# Design review: an antibody Fv against a Trueperella tail assembly chaperone

Target, the tail assembly chaperone: MAKKTNTATADVKPVVHAKTDLFTYDTDMGPIRLPYLENVPVRILEDHAEDPFPVFLAAVLEEFLDEEATKIRREMTIHEFNTMIDKWVADSGLTLGESGALAS

Starting Fv: VH: QVQLVQSGAEVKKPGASVKVSCKASGYNFLASDLHWVRQAPGQGLEWMGRIELIFNRIKYAPRLQDRVTMTRDTSTSTVYMELSSLRSEDTAVYYCAREDQLYYFPIDDPFYWGQGTTVTVSS VL: DVVMTQSPLSLPVTLGQPASISCKSSQSFLDSKYGITLNWFQQRPGQSPRRLIYKTSNRDSGVPDRFSGSGSGTDFTLKISRVEAEDVGVYYCMQESPKTATFGQGTRLEIK

The predicted pose of the binder on its target:
Amino acid sequence: MAKKTNTATADVKPVVHAKTDLFTYDTDMGPIRLPYLENVPVRILEDHAEDPFPVFLAAVLEEFLDEEATKIRREMTIHEFNTMIDKWVADSGLTLGESGALAS
Amino acid sequence: QVQLVQSGAEVKKPGASVKVSCKASGYNFLASDLHWVRQAPGQGLEWMGRIELIFNRIKYAPRLQDRVTMTRDTSTSTVYMELSSLRSEDTAVYYCAREDQLYYFPIDDPFYWGQGTTVTVSS
Amino acid sequence: DVVMTQSPLSLPVTLGQPASISCKSSQSFLDSKYGITLNWFQQRPGQSPRRLIYKTSNRDSGVPDRFSGSGSGTDFTLKISRVEAEDVGVYYCMQESPKTATFGQGTRLEIK
Repeated sequence: MAKKTNTATADVKPVVHAKTDLFTYDTDMGPIRLPYLENVPVRILEDHAEDPFPVFLAAVLEEFLDEEATKIRREMTIHEFNTMIDKWVADSGLTLGESGALAS
Repeated sequence: QVQLVQSGAEVKKPGASVKVSCKASGYNFLASDLHWVRQAPGQGLEWMGRIELIFNRIKYAPRLQDRVTMTRDTSTSTVYMELSSLRSEDTAVYYCAREDQLYYFPIDDPFYWGQGTTVTVSS
Repeated sequence: DVVMTQSPLSLPVTLGQPASISCKSSQSFLDSKYGITLNWFQQRPGQSPRRLIYKTSNRDSGVPDRFSGSGSGTDFTLKISRVEAEDVGVYYCMQESPKTATFGQGTRLEIK
């Protein structure tokens, strides 16, 4: 596993997520859990290669949210949902290393 | 708050390559697409390509795909555009431009341009 | 590839009068299920471009309400209800899809 970081903008070393680690977002209604972006199966990215990101996101949510998390998601405000997605992207390991593994 | 700062002007000879940088700040770097657009003197805007930063997926304008390469460096929040086999008609101002892509329901949808980088190709 | 054709290419206008710029696409946006969108940009002399309109009719933040966009299918229009001196510049339409983007040729707006 390779990792590299340098600068004070991140206050800790980059975290490398194990394949089974889950992003967890806590809400008043309970947690939502998703695989980190780097752990989403390549087939979903390939199935949506010509699609904008929100369509890819919908596919990830459909596959990986269980019934309880889906109920929570459906009751979130747009602001709460967008905040969760921002954090999911920010916390995912796609910012590790030089080049992304998901290049077309 | 959102800024795209490009590298300085370049003068090149025909046949050389140029690599222009675009450093982003003030937003989640991966949460956007970044376009490269050029404008020859007295001419209109020409789209060169787009990098979808979250997945490092790149689409080039067909006319340029054999000579243009776009890359990202997430550790420095910088995107690069390299144009090879330069010709005099490649003399232009090269812009990077940021477009939001992440939001399922966008509330603000800014589209920001860098200051431009002048590339002059002369014999 | 999608071709965007603007008309007119040169648009002299008297201050305070309306202006209208047409943009025609070689492919219908109604036939696309991939989210083709139409944007309008303004480039004032010596400046970087600025987006005015996205998704056909939505004004960007800070864009005066004298600018409006409309259209569907292949035919799109940018209107300025009352031209002001600061509106001098070149206006571009741009189609955007998940694959590519394409600018029109530009329309130079001048005060006569």

The site was largely helical. It comprised a hydrophobic surface around target Leu37, Leu45, Phe53 and Phe56, an acidic loop bearing Glu50 and Asp51, and a helix face running from Ile78 to Val89. The starting Fv met these mainly with CDR-H2, CDR-L3 and CDR-H3, respectively.

Binder residues are labelled VH or VL, and numbering is sequential along each chain. All structures and binding effects here were inferred by computation rather than observed.

## 1. VH Glu52Val + Tyr104Phe + Phe105Pro + Ile107Met

This candidate ranked worse than the starting baseline and gave no reliable pose. VH Phe105 had packed against target Ile78 and made a backbone hydrogen bond to Asn82. Proline may have disturbed that backbone, although its effect was not isolated.

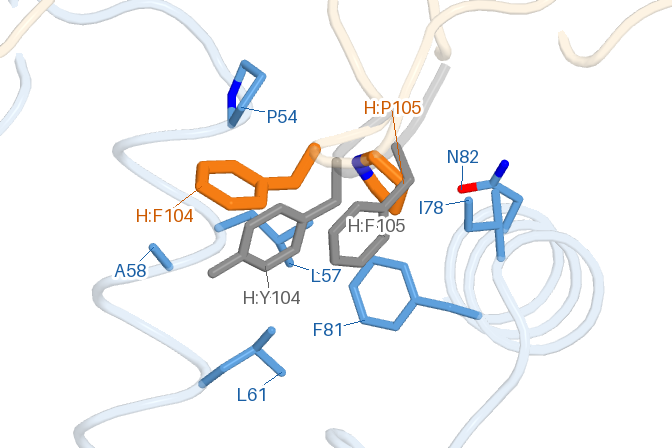
VH Tyr104Phe + Phe105Pro near target Pro54, Ile78, Phe81 and Asn82, with old side chains gray, new ones orange and target residues blue. Throughout, dashed lines are the polar contacts of just the one model drawn; the description keeps to bonds found in a majority of the models.

## 2. VH Phe55Tyr

Tyrosine here was predicted to destabilize the complex. VH Phe55 had nestled against target Leu45, Phe53 and Phe56, whereas the variant could not be placed confidently. The added hydroxyl probably brought unwanted polarity and length to a hydrophobic patch.

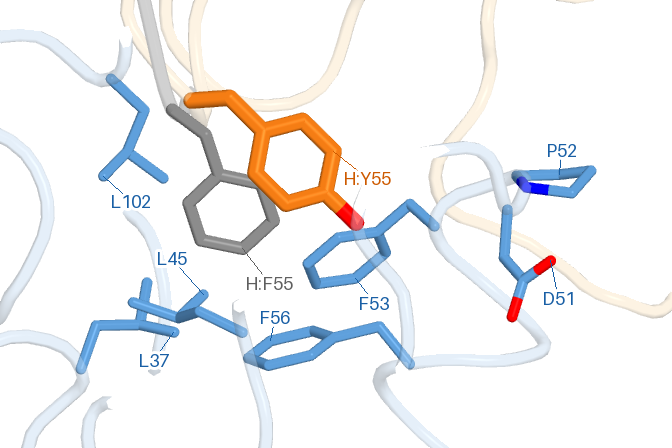
VH Phe55Tyr beside target Leu45, Phe53 and Phe56.

## 3. VH Ile107Leu

The leucine candidate ranked level with the baseline and was not kept. Packing against target Ile78 gave way to glancing contact with Ile78 and Asn82, suggesting that it had contributed little.

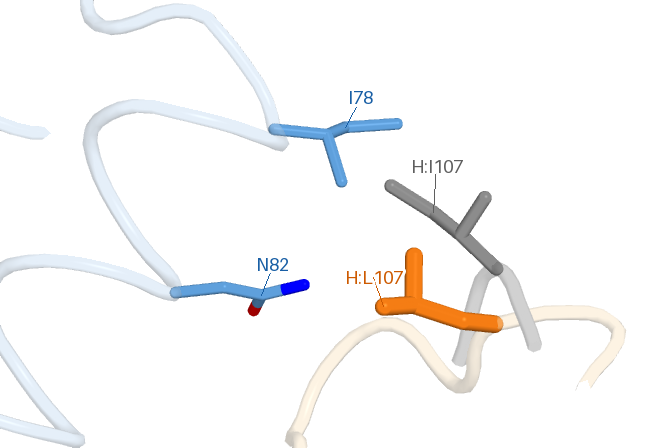
VH Ile107Leu with target Ile78 and Asn82.

## 4. VH Asn28Asp

This CDR-H1 substitution was expected to hurt. The asparagine had only grazed target Asp86, Val89 and Ala90, and the variant had no dependable pose. Repulsion between the new carboxylate and target Asp86 was a plausible cause.

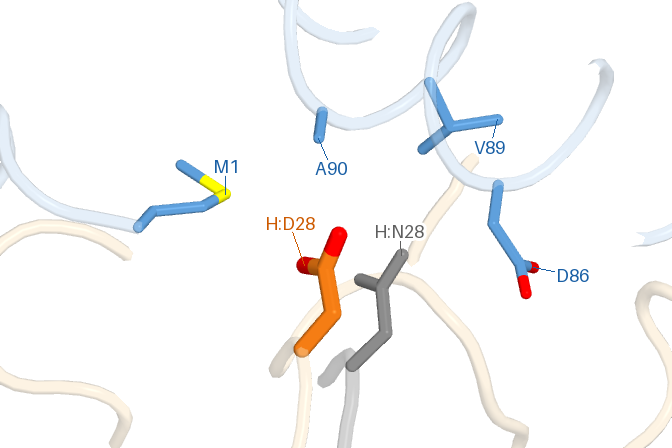
VH Asn28Asp near target Asp86, Val89 and Ala90.

## 5. VH Ile107Val

Valine left the ranking essentially unchanged, so the baseline stood. The shorter side chain lost target Ile78 and merely brushed Asn82, again implying that this packing was dispensable.

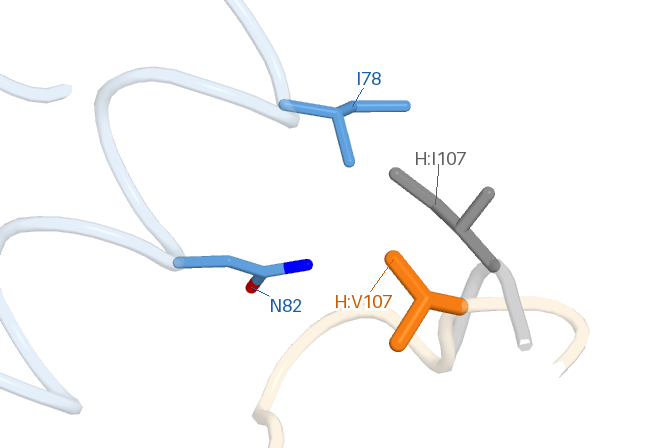
VH Ile107Val with target Ile78 and Asn82.

## 6. VH Phe55Val + Tyr103Lys + Ile107Tyr + VL Lys99His

The combination was predicted to bind more weakly, and no trustworthy pose emerged. It removed the VH Phe55 ring from the hydrophobic patch, the VH Tyr103 side chain that hydrogen-bonded to target Asp86, and the VL lysine beside target Glu50. Any of these losses could have mattered.

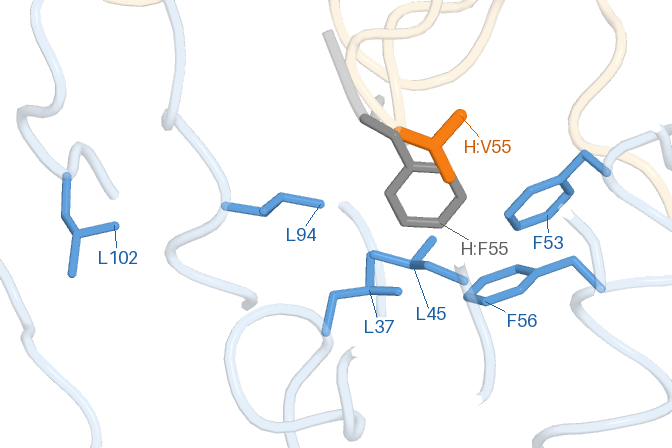
VH Phe55Val beside target Leu45, Phe53 and Phe56.

## 7. VH Asn28Tyr

With tyrosine at this position, the Fv ranked worse. Its placement was uncertain, but a large ring may have crowded the target helix around Asp86, Val89 and Ala90, which asparagine had only skimmed.

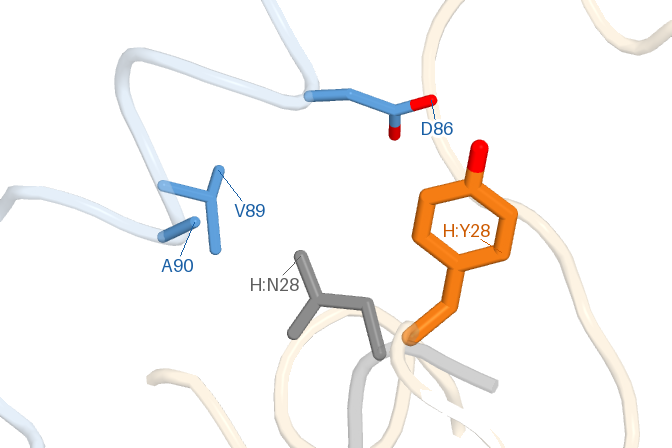
VH Asn28Tyr laid onto the baseline pose, near target Asp86, Val89 and Ala90.

## 8. VH Ile58Thr

Threonine made no appreciable difference to the ranking and was not adopted. The isoleucine had scarcely reached target Ser104, and its replacement held no lasting contact, so little appeared to be at stake.

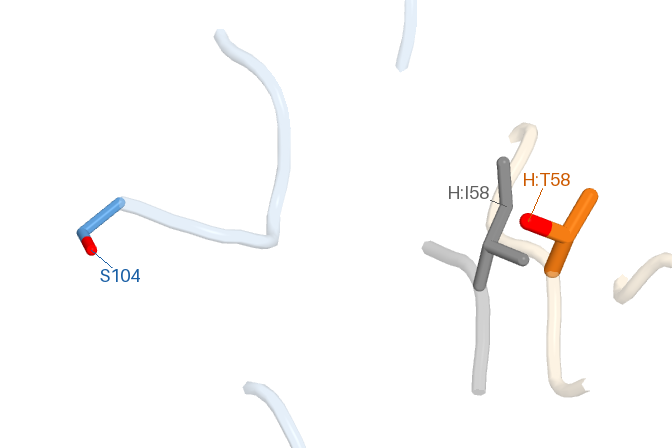
VH Ile58Thr near target Ser104.

## 9. VH Phe55Leu

This candidate was predicted to bind more tightly and became the baseline. Leucine kept target Phe53 and Phe56 and exchanged Leu45 for Leu37 as the pose shifted. VH Leu30 gained packing on target Val89, while VH Leu102 lost it and VH Arg57 lost its packing on target Ala49. Leucine may have fitted the patch better than a rigid ring while remaining nonpolar and reaching farther than valine.

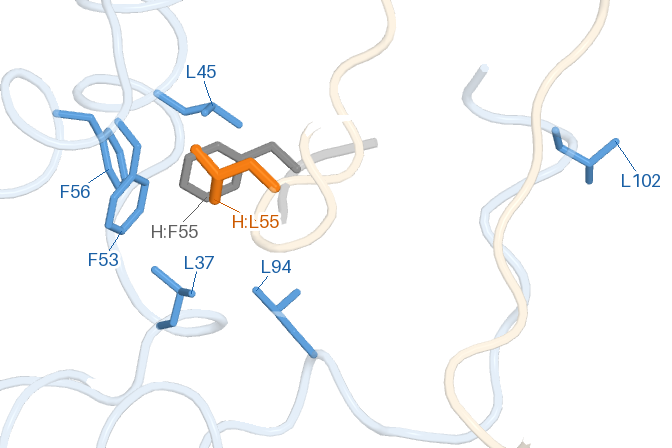
VH Phe55Leu among target Leu37, Leu45, Phe53 and Phe56.

## 10. VL Pro98His

Histidine was predicted to stabilize the complex and was carried forward. It preserved the contact that proline made with target Pro52 in the baseline and added a hydrogen bond to the backbone of target Glu50. That bond, which proline could not donate, was a likely source of the gain. VH Tyr104 also picked up packing against target Pro54.

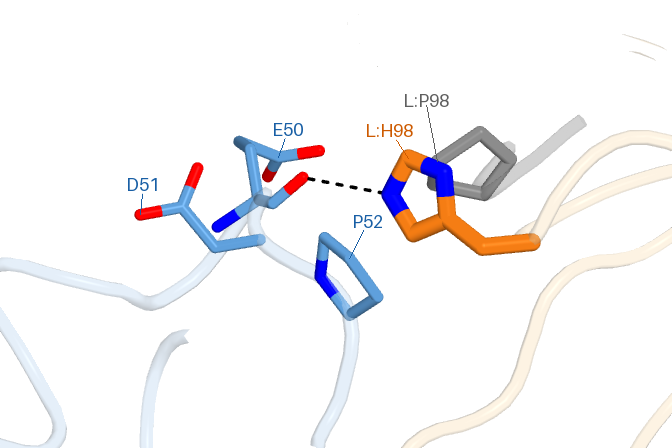
VL Pro98His beside target Glu50, Asp51 and Pro52.

## 11. VH Ile54Phe + Phe105Ile + Ile107Gln + VL Tyr34Val

These substitutions ranked far worse and left no credible pose. VH Ile54 had fitted against target Leu37, Phe53 and Val89, where phenylalanine may have been too large. VL Tyr34 had hydrogen-bonded to target Asp51 and lain against Asp51, Pro52 and Val55, a role valine was unlikely to fill.

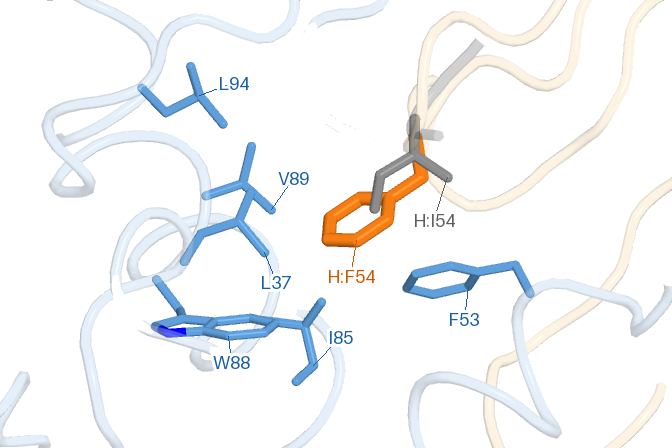
VH Ile54Phe among target Leu37, Phe53 and Val89.

## 12. VH Gln101Gly

Glycine was expected neither to help nor to hurt and was not retained. Glutamine had made no persistent contact in this baseline. Glycine lightly touched target Phe53 and Pro54, and VH Leu102 regained target Val89, without evident net benefit.

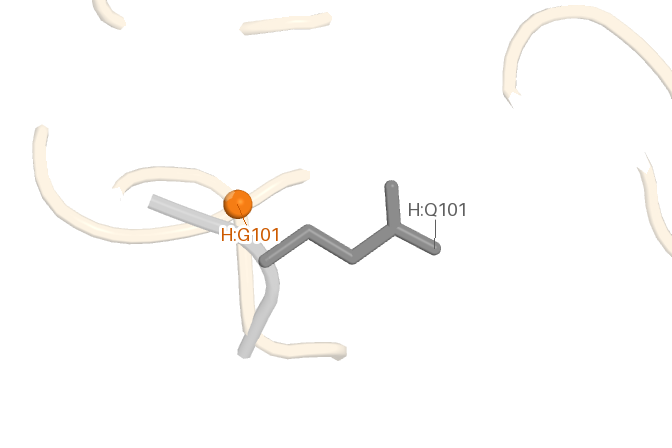
VH Gln101Gly, with no target residue close enough to be drawn.

## 13. VH Glu52Ile

This single substitution was predicted to destabilize the complex greatly. Glutamate had only brushed target Phe53, and isoleucine made no stable contact, so direct contacts did not explain the loss. The pose shifted, with VH Arg57 trading its hydrogen bond to the target Asp51 backbone for one to the Leu45 backbone, plus packing on Ala49. The glutamate may have helped to organize CDR-H2.

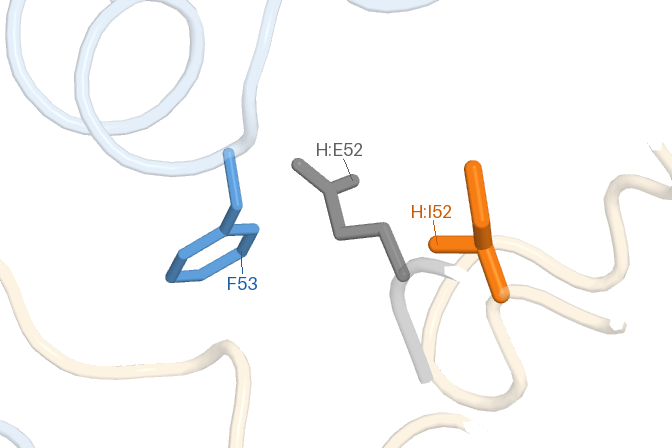
VH Glu52Ile near target Phe53.

## 14. VH Arg57Lys + Tyr103Gln + Phe105Val + VL His98Leu

Much weaker binding was predicted for this candidate, whose pose was unresolved. VH Arg57 had hydrogen-bonded to the backbone of target His48, Ala49 and Asp51, and VL His98 to that of target Glu50. Lysine and leucine probably could not sustain this network, though the CDR-H3 changes also removed rings that had rested on target Ile78, Asn82 and Asp86.

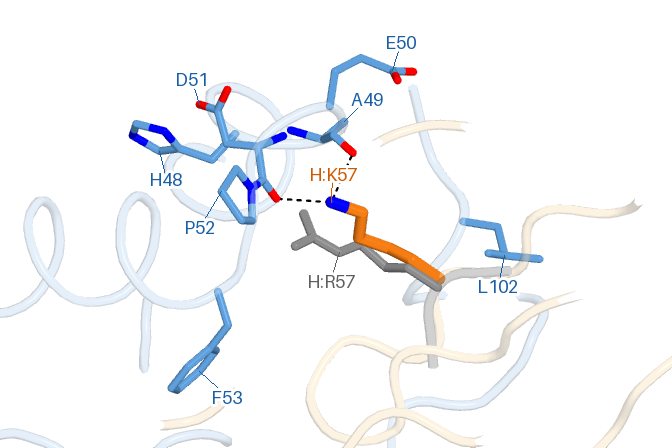
VH Arg57Lys beside target His48, Ala49 and Asp51.

## 15. VH Asn28Ile + Arg57Trp + Tyr103Leu + Tyr104His

The set was expected to hurt badly, and no convincing pose was found. Tryptophan lacked the array of donors that VH Arg57 had offered the target backbone. Histidine may also have suited target Pro54, Leu57, Ala58 and Phe81 less well than VH Tyr104 had. The individual effects could not be separated.

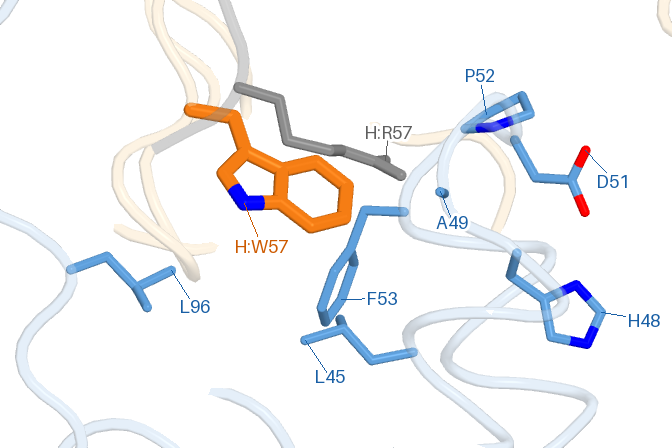
VH Arg57Trp beside target His48, Ala49 and Asp51.

## 16. VH Ile54Val + Gln101Gly + Tyr104Leu + VL His98Phe

This candidate ranked about the same, leaving the baseline in place. VH Val54 kept target Phe53 and Val89 but lost Leu37, and VH Leu104 kept target Pro54, Leu57 and Phe81 but lost Ala58. VL Phe98 lay along the acidic loop without histidine's hydrogen bond, and VL Tyr34 let go of target Asp51 and Pro52. Gains may have compensated: VH Glu52 hydrogen-bonded to the target Phe53 backbone, and VH Leu102 reached target Ile85 and Val89.

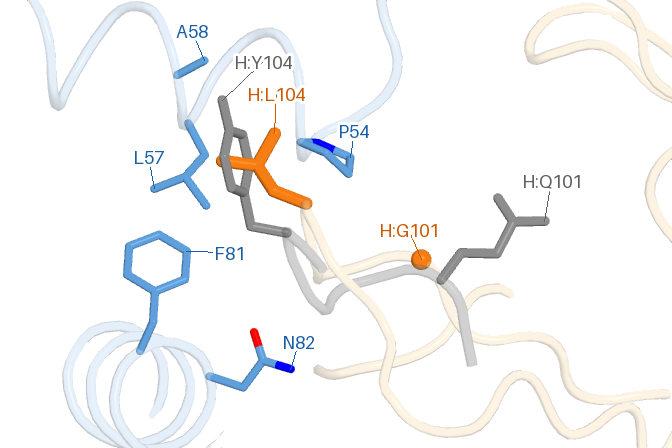
VH Tyr104Leu + Gln101Gly with target Pro54, Leu57, Ala58 and Phe81.

## 17. VH Asn28Ser + Ile54Val + Tyr104Leu + Phe105Tyr

Together these ranked better, and all four entered the baseline. VH Tyr105 kept target Ile78 and added packing on Phe81, a hydrogen bond to Arg73 and a backbone hydrogen bond to Asn82. VH Val54 and Leu104 packed as in candidate 16, while VH Ser28 had no consistent contact. Elsewhere, VH Leu102 gained target Ile85 and Val89, and VH Ile107 gained target His79. The tyrosine offered an appealing explanation, but it was never tested alone.

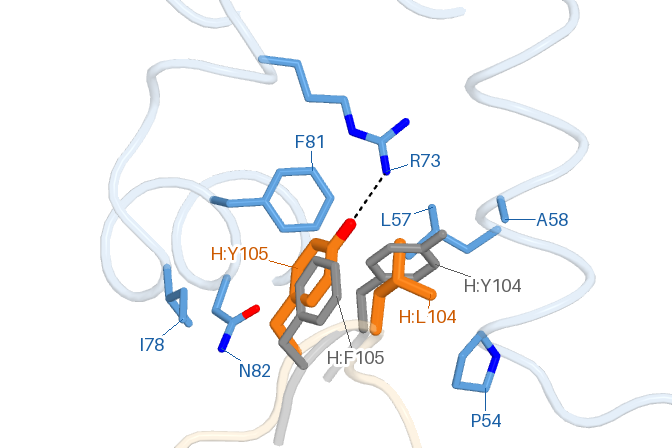
VH Tyr104Leu + Phe105Tyr with target Pro54, Arg73, Ile78, Phe81 and Asn82.

## 18. VH Leu102His + Tyr103Asp + Pro106Asp + VL Tyr34Leu

This Fv was predicted to bind far more weakly and was set aside. VH His102 held target Phe53 but lost Ile85 and Val89. VH Asp103 put a negative charge beside target Asp86, probably turning a hydrogen bond into repulsion. VH Asp106 lost proline's slight touch on target Asn82, and VL Leu34 lost tyrosine's hold on the acidic loop. In the shifted pose, VH Tyr105 no longer bonded to target Arg73, and new CDR-H2 contacts with target Leu37 and Gly97 evidently did not compensate.

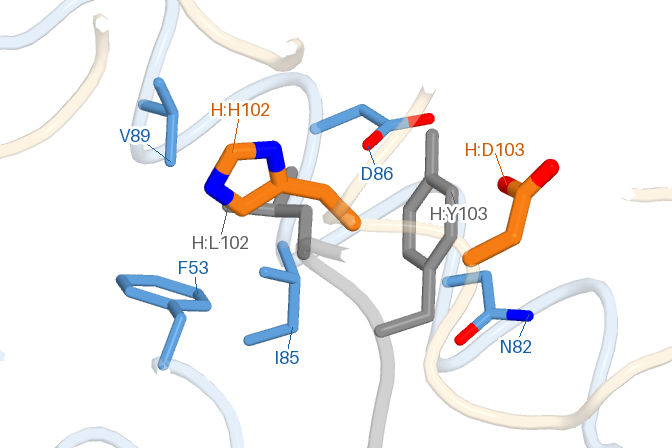
VH Leu102His + Tyr103Asp near target Phe53, Ile85, Asp86 and Val89.

## The final design and what the target favored

Candidate 17 was the best overall: VH: QVQLVQSGAEVKKPGASVKVSCKASGYSFLASDLHWVRQAPGQGLEWMGRIELVLNRIKYAPRLQDRVTMTRDTSTSTVYMELSSLRSEDTAVYYCAREDQLYLYPIDDPFYWGQGTTVTVSS VL: DVVMTQSPLSLPVTLGQPASISCKSSQSFLDSKYGITLNWFQQRPGQSPRRLIYKTSNRDSGVPDRFSGSGSGTDFTLKISRVEAEDVGVYYCMQESHKTATFGQGTRLEIK

It carried VH Asn28Ser + Ile54Val + Phe55Leu + Tyr104Leu + Phe105Tyr and VL Pro98His. It ranked far better than the start, with moderate confidence in its predicted interface.

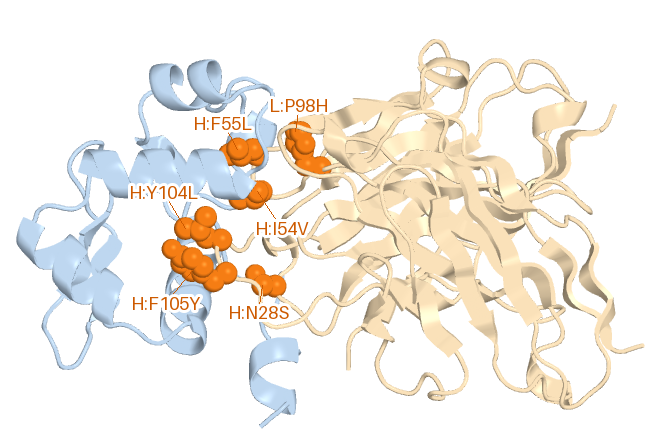
The final complex, with the target pale blue, the binder pale orange and side chains that differ from the start as orange spheres.

The predictions favored aliphatic side chains on the target's hydrophobic surface: VH Val54, Leu55 and Leu102 around target Phe53, and VH Leu104 against target Pro54, Leu57 and Phe81. Along the helix face they favored tyrosines that both packed and hydrogen-bonded, VH Tyr103 to target Asp86 and VH Tyr105 to target Arg73. The acidic loop was best served by hydrogen-bond donors at VH Arg57, VL Tyr34 and VL His98, with VL Lys99 forming a salt bridge to target Glu50. Of these choices, only VH Leu55 and VL His98 were supported by single substitutions.

The predictions also favored keeping VH Glu52 despite its sparse contacts, and tolerated the single changes tried at VH positions 58, 101 and 107. They argued against tyrosine at VH 55, aspartate or tyrosine at VH 28 and, on the evidence of combined changes, an acid at VH 103 or stripping the donors that held the acidic loop.